Side-chain swaps in a minibinder against a WbuC cupin domain protein

The target is the cupin fold metalloprotein WbuC cupin domain-containing protein from Lentisphaerota.

Target sequence: MKIIDHEKLEELGALAVQAPRKRTHCNLHESLDAPIQRLCVTGEKETVFPPHRHRDKWELSVILKGRASVYIYHEDGSVKESFEMIPGGEALSAIEIPEGIWHNYVFRESGTTLLEVKKGPFTPIAPEDTAPFAGVKPA

Starting binder sequence: MTLKEKYQESLYKLLGKLMVEAGLDQDKAEEANEQLNERIVAEGEPESPEEAARISDKLAAEMKKMVAKLKKQ

In silico complex, binder last:
């Protein structure tokens, strides 16, 4: 049994502040080859999530703590849509991103945590599937 | 698929196997992906199947060493 309670979320927040990349993960899946990847990612306002796409994977994100923006991009790097994510509020609690859709997240509060669920196993992302547009700004 | 796209696919399949065998966590798996991608970009477009094969073999060897190093961290 794996539990993500308030104490765990506070622990992840403390770890993220100390991490060189200002983010940390908590894996709920048993290994990188699990058929369904389930993990928490916790970060800071300065944490960088470059825009990317998964050509053959949906991605479900559920906000557990804090506040985030999610951005959906056109192929040319311009913003197509954006949403605010806040736990249990009037903003989105969750979003499922279809295969092939360019997206990223911007954390708006210290210690923001997303629970991510996506098709497994872990598969590397190619260079052309990560922020390849010239002049791409962080969202 | 281009020559580059073909060896990228092969390298990513190999990387996936190596990372599972090494028991890497998510952060190390993402780091391995980023390091391999930097190497792929640095090699540029192969001009022949023979060049693509040489690049593929070289990057596969580098990737094995990289995963072993990350496992020890």
């Amino acid at each position: 049994m794996k539990i993500i309670d308030h104490e765990k979320l506070e622990e992840l927040g403390a770890l993220a502040v100390q991490a060189p990349r200002k983010r940390t993960h908590c894996n709920l899946h048993e290994s990188l080859d699990a058929p369904i990847q389930r993990l928490c990612v916790t970060g800071e306002k300065e944490t960088v999530f470059p825009p990317h796409r998964h050509r053959d994977k949906w991605e479900l994100s559920v906000i557990l703590k804090g506040r985030a923006s999610v951005y959906i991009y056109h192929e040319d790097g311009s913003v197509k849509e954006s949403f605010e994510m806040i736990p249990g509020g009037e903003a989105l609690s969750a979003i499922e991103i279809p295969e092939g859709i360019w997206h990223n997240y911007v954390f708006r509060e210290s210690g923001t945590t997303l629970l991510e669920v996506k098709k497994g196993p872990f598969t590397p992302i190619a260079p052309e599937d990560t922020a390849p547009f010239a002049g791409v700004k962080p969202a | 698929m281009t020559l580059k796209e073909k060896y990228q696919e092969s390298l990513y399949k190999l990387l996936g196997k190596l990372m599972v065998e090494a028991g890497l966590d998510q952060d190390k798996a993402e780091e391995a992906n980023e390091q391999l991608n930097e190497r792929i970009v640095a090699e540029g477009e192969p001009e022949s199947p023979e060049e693509a094969a040489r690049i593929s073999d070289k990057l596969a060897a580098e990737m094995k060493k990289m995963v072993a190093k990350l496992k020890k961290q």

All structures and binding effects described here are model predictions, so experiments might show something different.

If the binder takes alanine in place of Met19, its complex with the target is predicted to form more readily. Methionine at this site in the first helix lies against the target's Phe122, whereas alanine only grazes the target's Leu32. Nearby, the binder's Gln26 and Glu30 also leave Phe122, but Gln26 gains a hydrogen bond to the target's Gln37, and the binder's Asp27 trades a hydrogen bond to the target's His25 for salt bridges with Arg21 and Arg23. Removing bulk may let the second helix settle more favorably. This variant becomes the working design.

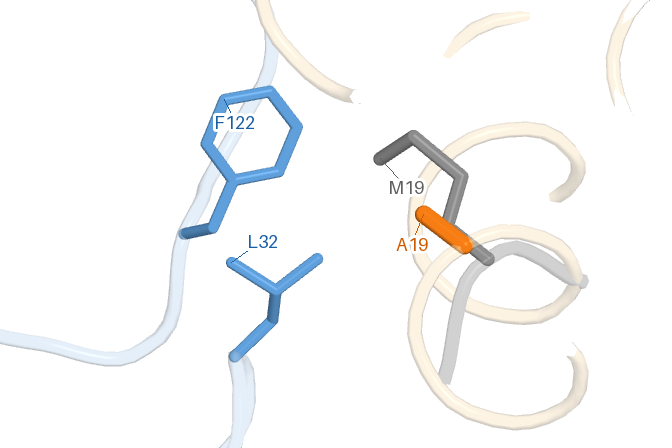
Alanine in place of Met19 near the target's Leu32 and Phe122, with the old side chain gray, the new one orange and target residues blue. The close-ups each come from a single predicted structure, whose polar contacts are dashed; the text goes by what most predictions agree on, which may be fewer bonds.

The variant with isoleucine in place of Ala29 looks like a much worse binder than the working design in the prediction. Both side chains reach from the second helix to the target's Leu32 and Phe122, but with isoleucine the binder's Val20 loses the target's Asp33, Gln26 loses its hydrogen bond and Asp27 gives up Arg21, bonding to His25 again. A branched side chain probably props the helix away from a surface that alanine fits closely. Alanine stays.

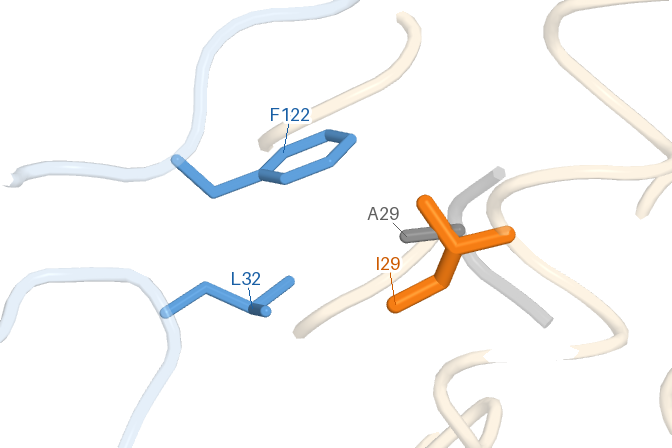
Isoleucine in place of Ala29, beside the target's Leu32 and Phe122.

Within the binder, tyrosine in place of Glu31 together with aspartate in place of Glu34 decreases predicted affinity. Both glutamates form salt bridges with the target's Arg21. The uncharged tyrosine finds no lasting partner, and the shorter aspartate scarcely reaches the arginine. Weaker charge pairing is a plausible cause, although the two swaps cannot be judged separately, and neither is kept.

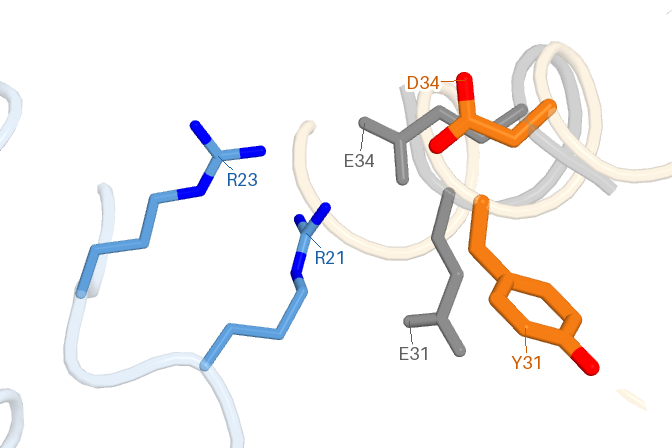
Tyrosine in place of Glu31 and aspartate in place of Glu34, with the target's Arg21 and Arg23.

With tyrosine in place of Gln26, the complex is expected to form more readily. Glutamine, at the start of the second helix, touches the target's His25 and Leu39 and hydrogen bonds to its Gln37. Tyrosine gives up that bond but packs against all of these residues and also the target's His29, Leu32, Lys118 and Phe122. The ring appears to fill a partly hydrophobic pocket more completely, outweighing the lost bond and a lost contact between the binder's Asn33 and the target's Ile125. Tyr26 joins the working design.

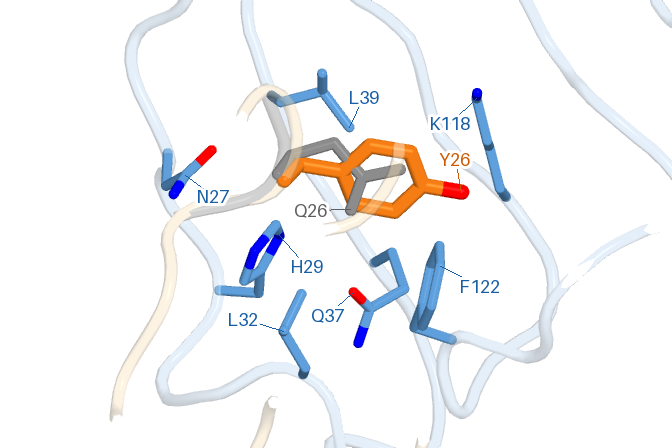
Tyrosine in place of Gln26, among the target's Asn27, His29, Leu32, Gln37, Leu39, Lys118 and Phe122.

The variant with tyrosine in place of Leu15 and serine in place of Asp27 is predicted to be a worse binder than the working design. Tyrosine keeps leucine's contact with the target's Pro124 and adds Phe122, while the binder's Tyr26 slips off Leu32. Serine still touches the target's His25 but cannot replace the salt bridges to Arg21 and Arg23. The missing charge may cost more than the ring supplies, though the ring could itself crowd the site. Both swaps are dropped.

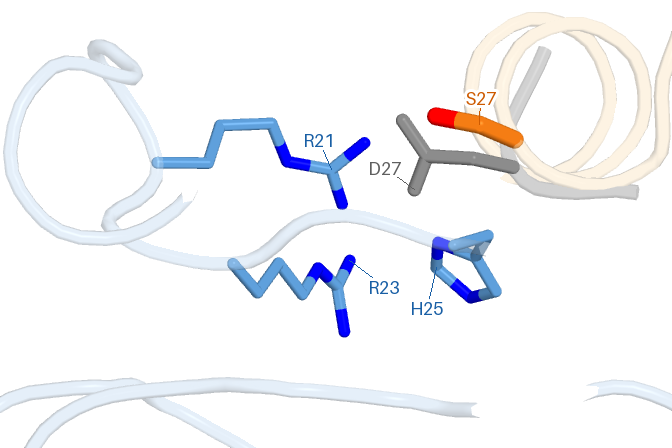
Serine in place of Asp27, with the target's Arg21, Arg23 and His25.

Glutamine in place of Glu34, combined with glutamate in place of Asn37, sharply decreases the binder's predicted affinity. In the working design, Glu34 pairs with the target's Arg21, while Asn37 hydrogen bonds to the backbone of the target's Ile125 and rests on Pro127. The variant has no reliably predicted position on the target, so new contacts cannot be read. One possibility is that glutamate, lacking the amide's hydrogen bond donor, is a poor partner for that backbone. The pair is discarded.

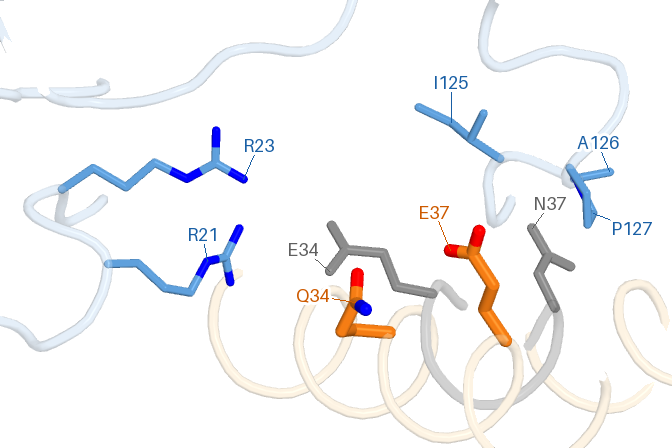
Glutamine in place of Glu34 and glutamate in place of Asn37, with the target's Arg21, Arg23, Ile125, Ala126 and Pro127.

If the binder receives isoleucine in place of Ala29 and aspartate in place of Asn33, the modelled complex forms far less readily. Ala29 normally sits on the target's Phe122, and Asn33 lies on Pro124 while hydrogen bonding to the Ile125 backbone. Again no dependable arrangement emerges. Isoleucine is already very unfavorable alone, so this result says little about aspartate, and neither swap is retained.

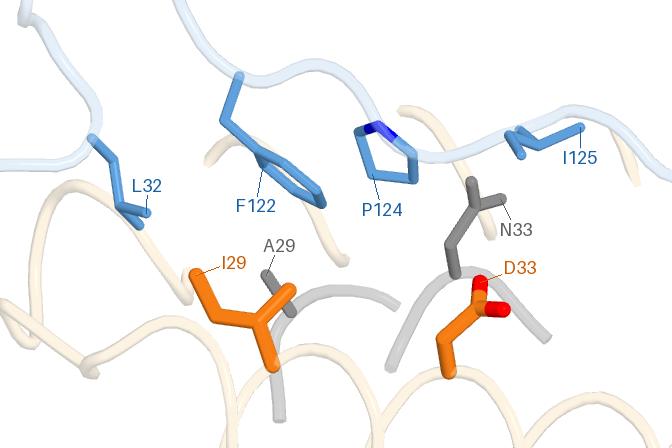
Isoleucine in place of Ala29 and aspartate in place of Asn33, with the target's Leu32, Phe122, Pro124 and Ile125.

The variant with alanine in place of Glu34 looks about as good a binder as the working design in the prediction. The salt bridge to the target's Arg21 disappears and alanine makes no stable contact, so this bridge seems dispensable, perhaps because the binder's Asp27 and Glu31 also engage that arginine. This casts suspicion on the swaps at binder positions 31 and 37 in the earlier pairs involving Glu34. The working design keeps its glutamate.

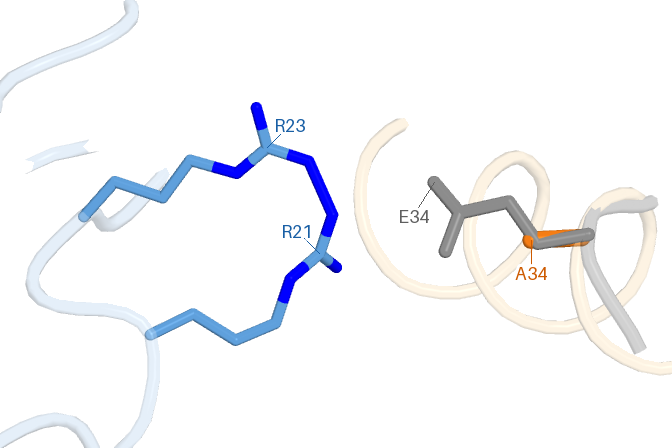
Alanine in place of Glu34, near the target's Arg21 and Arg23.

Within the binder, lysine in place of Val41 lowers the computed affinity. Valine, far along the second helix, packs against the target's Pro127, which lysine hardly meets. A compact nonpolar group presumably suits the proline ring better than a flexible charged one. A hydrogen bond gained between the binder's Gln8 and the target's Glu128 does not compensate, and valine remains.

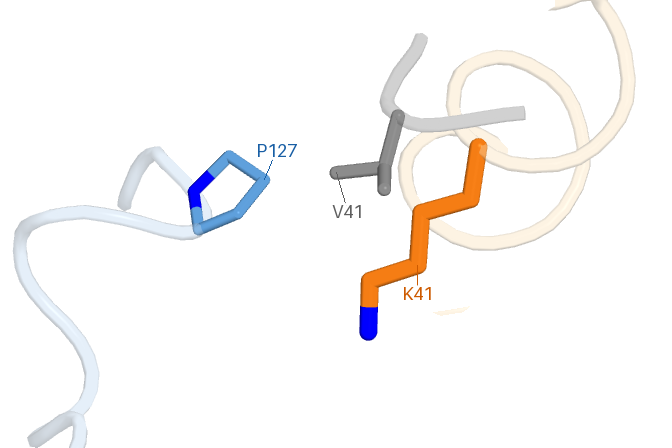
Lysine in place of Val41, beside the target's Pro127.

With aspartate in place of Tyr26 and tryptophan in place of Asn37, the complex is predicted to form far less readily. The swaps remove both the ring that fills the pocket around the target's Leu39 and Phe122 and the amide that bonds to its Ile125 backbone. The binder can no longer be placed with confidence. Either a charge in the pocket or excess bulk against the loop could be responsible, and both swaps are set aside.

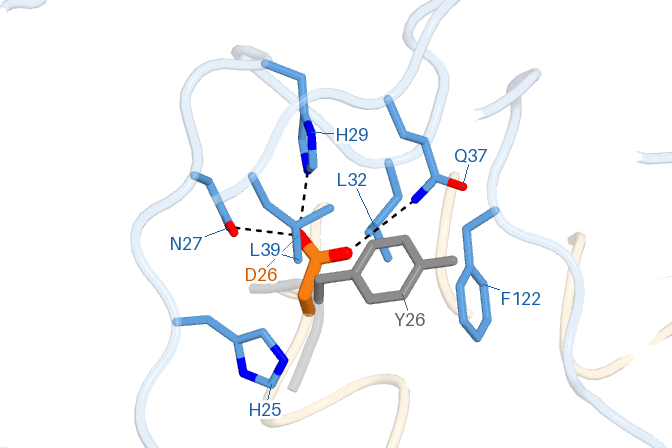
Aspartate in place of Tyr26, with the target's His25, Asn27, His29, Leu32, Gln37, Leu39 and Phe122.

The variant with methionine in place of Asn33 and leucine in place of Val41 is modelled as a much worse binder than the working design. Methionine packs on the target's Pro124 and Ile125 but cannot supply asparagine's backbone hydrogen bond, while leucine preserves the contact with Pro127. The binder's Asp27 gains a hydrogen bond to His25 but loses its bridge to Arg23, and Glu31 loses Arg21. Nonpolar packing seems a poor substitute for these polar links, although leucine may share the blame. The working design is unchanged.

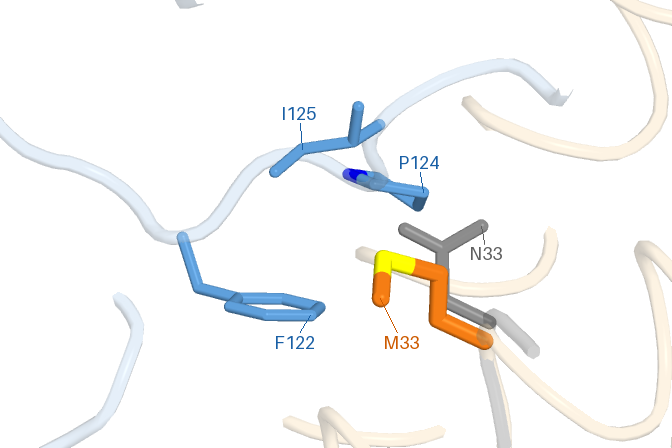
Methionine in place of Asn33, with the target's Phe122, Pro124 and Ile125.

Glutamine in place of Glu5, together with leucine in place of Tyr12, greatly increases the binder's predicted affinity. Neither residue at position 5 holds a steady contact, though glutamine removes a negative charge that lies near the target's Glu128 in the starting design. Leucine keeps tyrosine's packing on the target's Pro124 and Ala126 but releases Ile125, which the binder's Asn33 now touches. The binder's Gln8 also gains contact with Pro127 and a hydrogen bond to Glu128. Less repulsion, a closer fit to the loop, or both could explain the gain, and both swaps enter the working design.

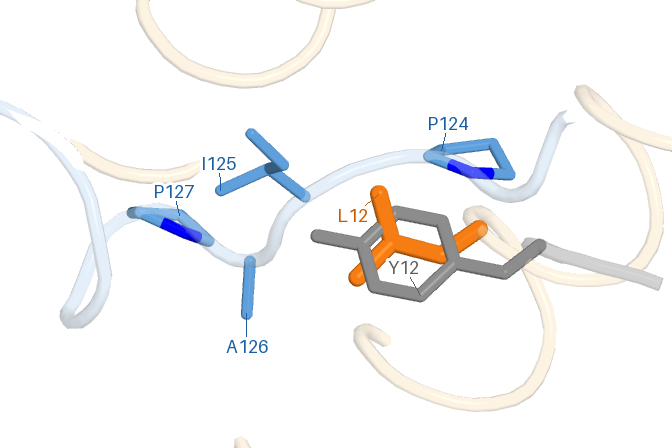
Leucine in place of Tyr12, with the target's Pro124, Ile125, Ala126 and Pro127.

If the binder carries isoleucine in place of Leu12 and phenylalanine in place of Ile40, its complex is expected to form much less readily. Isoleucine touches the same target residues as leucine, and phenylalanine turns a marginal contact with the target's Pro127 into firm packing. However, the binder's Gln8 loses Pro127 and Glu128, and its Asn37 loses Phe133. The altered branching or the added ring may disturb how the helices hold this loop. Neither is carried forward.

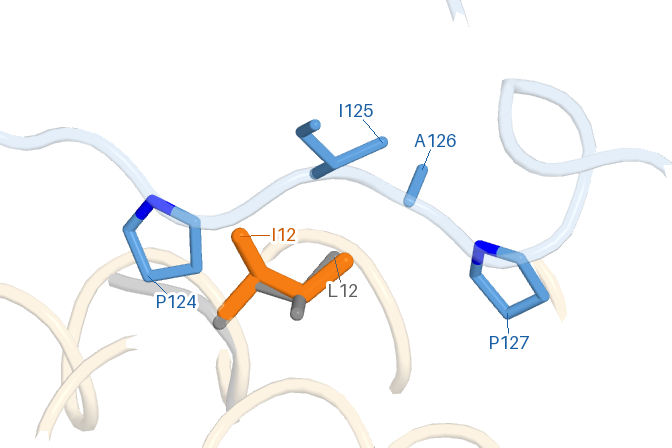
Isoleucine in place of Leu12, with the target's Pro124, Ile125, Ala126 and Pro127.

The variant with glutamine in place of Asn37 looks like a weaker binder than the working design in the model. Glutamine retains the Ile125 backbone bond and Pro127 contact, and adds packing on the target's Ala126 and a hydrogen bond to Thr130. Yet it loses the target's Phe133, as do the binder's Glu38 and Val41. The longer side chain may shift this part of the loop, so that new contacts displace more useful ones. Asparagine is kept.

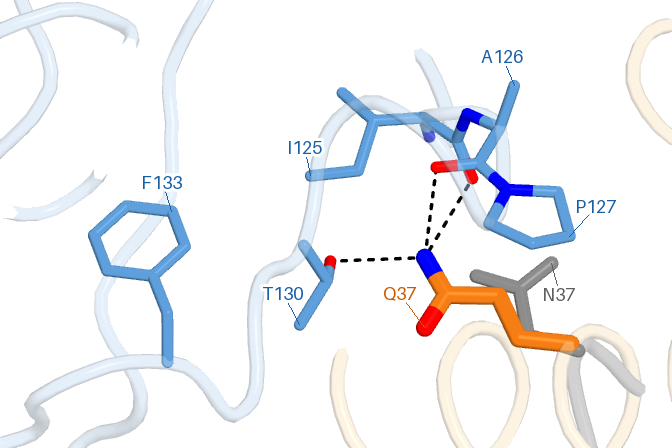
Glutamine in place of Asn37, with the target's Ile125, Ala126, Pro127, Thr130 and Phe133.

Within the binder, glutamine in place of Asn33 reduces predicted affinity. Both amides pack on the target's Pro124 and Ile125 and bond to the Ile125 backbone, and the binder's Tyr26 even regains contact with His25. The contacts do not explain the decline, though a longer side chain may pay more to hold the same geometry. Asn33 stays.

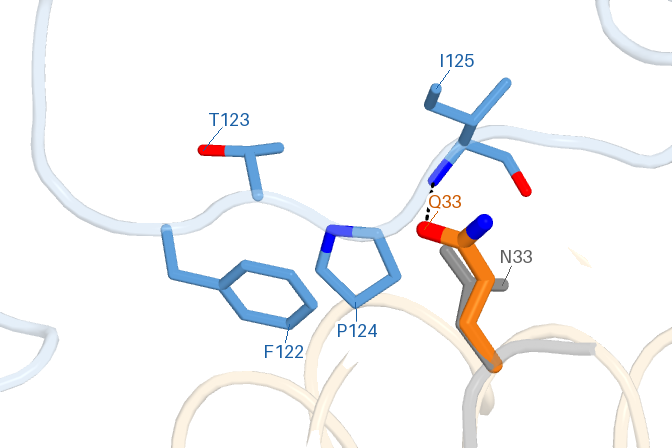
Glutamine in place of Asn33, with the target's Phe122, Thr123, Pro124 and Ile125.

With threonine in place of Leu15 and glutamine in place of Tyr26, the modelled complex forms less readily. Threonine loses leucine's hold on the target's Pro124. Glutamine recovers its hydrogen bond to the target's Gln37 and touches His25 and Leu39, but abandons His29, Leu32, Lys118 and Phe122. This agrees with the earlier preference for tyrosine, leaving threonine's own cost uncertain. Both swaps are rejected.

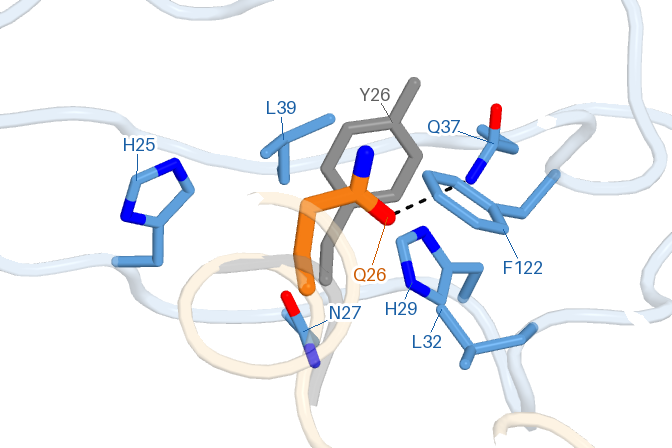
Glutamine in place of Tyr26, with the target's His25, Asn27, His29, Leu32, Gln37, Leu39 and Phe122.

The variant with valine in place of Asn37 is predicted to bind less well than the working design. Valine still meets the target's Pro127 but cannot hydrogen bond to the Ile125 backbone, and both it and the binder's Glu38 lose Phe133. Since glutamine keeps the bond and also falls short, the site seems to need asparagine's length as well as its amide. Valine is not adopted.

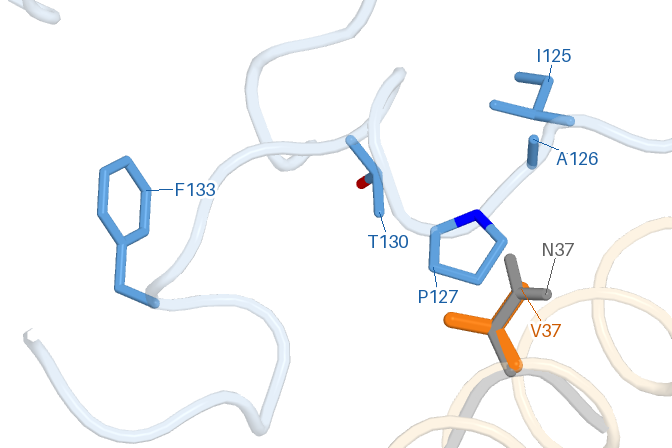
Valine in place of Asn37, with the target's Ile125, Ala126, Pro127, Thr130 and Phe133.

Threonine in place of Ala29, along with glutamine in place of Glu34, decreases the binder's computed affinity. Threonine adds the target's Leu32 to alanine's Phe122 contact, but the binder's Val20 loses Leu32. Glutamine forfeits salt bridges to the target's Arg21 and Arg23, and the binder's Glu31 loses its bridge too. Given the earlier tolerance of alanine at position 34, crowding at position 29 is the likelier cause, though it is not isolated here. The pair is dropped.

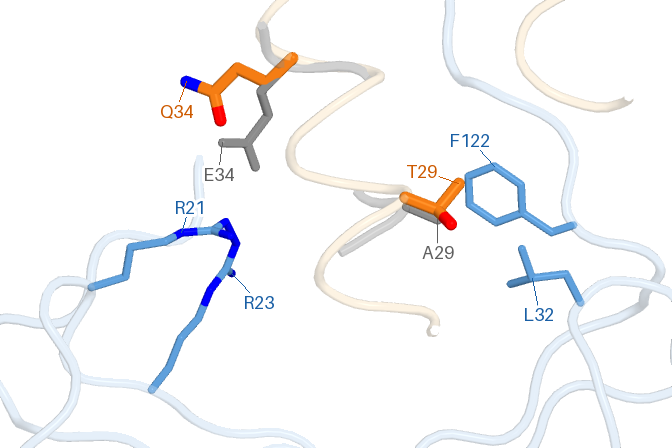
Threonine in place of Ala29 and glutamine in place of Glu34, with the target's Arg21, Arg23, Leu32 and Phe122.

If the binder takes leucine in place of Glu30, its complex is predicted to form less readily. Glutamate forms a salt bridge with the target's Lys118, whereas leucine only brushes His25 and Phe122, and the binder's Asn37 loses Phe133. The swap apparently surrenders a charge pair for very little packing, so glutamate remains.

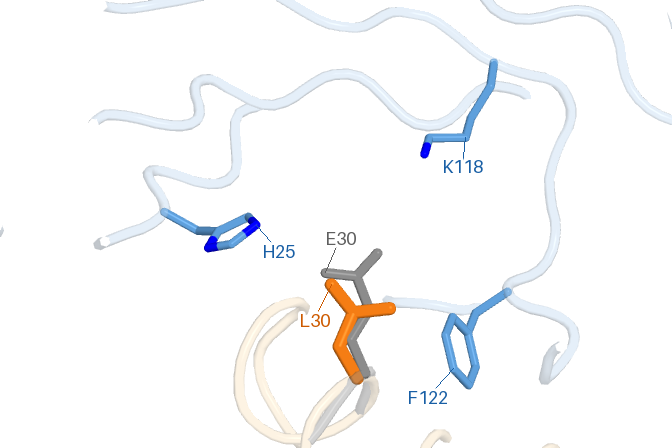
Leucine in place of Glu30, with the target's His25, Lys118 and Phe122.

The best design overall therefore carries glutamine in place of Glu5, leucine in place of Tyr12, alanine in place of Met19 and tyrosine in place of Gln26. It is predicted to bind far better than the starting design, with a confidently modelled interface.

Final binder sequence: MTLKQKYQESLLKLLGKLAVEAGLDYDKAEEANEQLNERIVAEGEPESPEEAARISDKLAAEMKKMVAKLKKQ

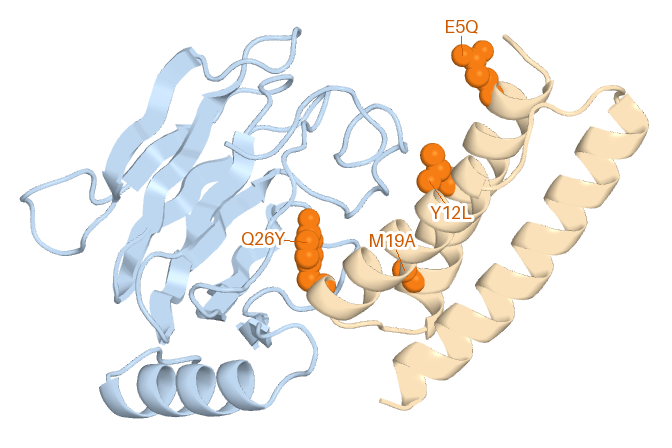
The whole final complex, with the target pale blue, the binder pale orange and the side chains that differ from the start as orange spheres.

Against this target, the predictions favor an aromatic side chain at binder position 26, filling the pocket lined by the target's His29, Leu32, Gln37, Leu39, Lys118 and Phe122, with small residues nearby at binder positions 19 and 29. They favor acidic residues at binder positions 27, 30 and 31, facing the target's Arg21, Arg23 and Lys118, although only position 30 is tested alone and the charge at position 34 appears optional.

Along the target's loop from Pro124 to Phe133, the predictions favor short amides at binder positions 33 and 37 that bond to the Ile125 backbone, and moderate nonpolar side chains such as the binder's Leu12, Leu15 and Val41. Leu12 is supported only in company with a neutral residue at position 5. The predictions count against branching at binder position 29, longer amides or nonpolar replacements at positions 33 and 37, and lysine at position 41. Added contacts appear useful only when the neighboring ones largely survive.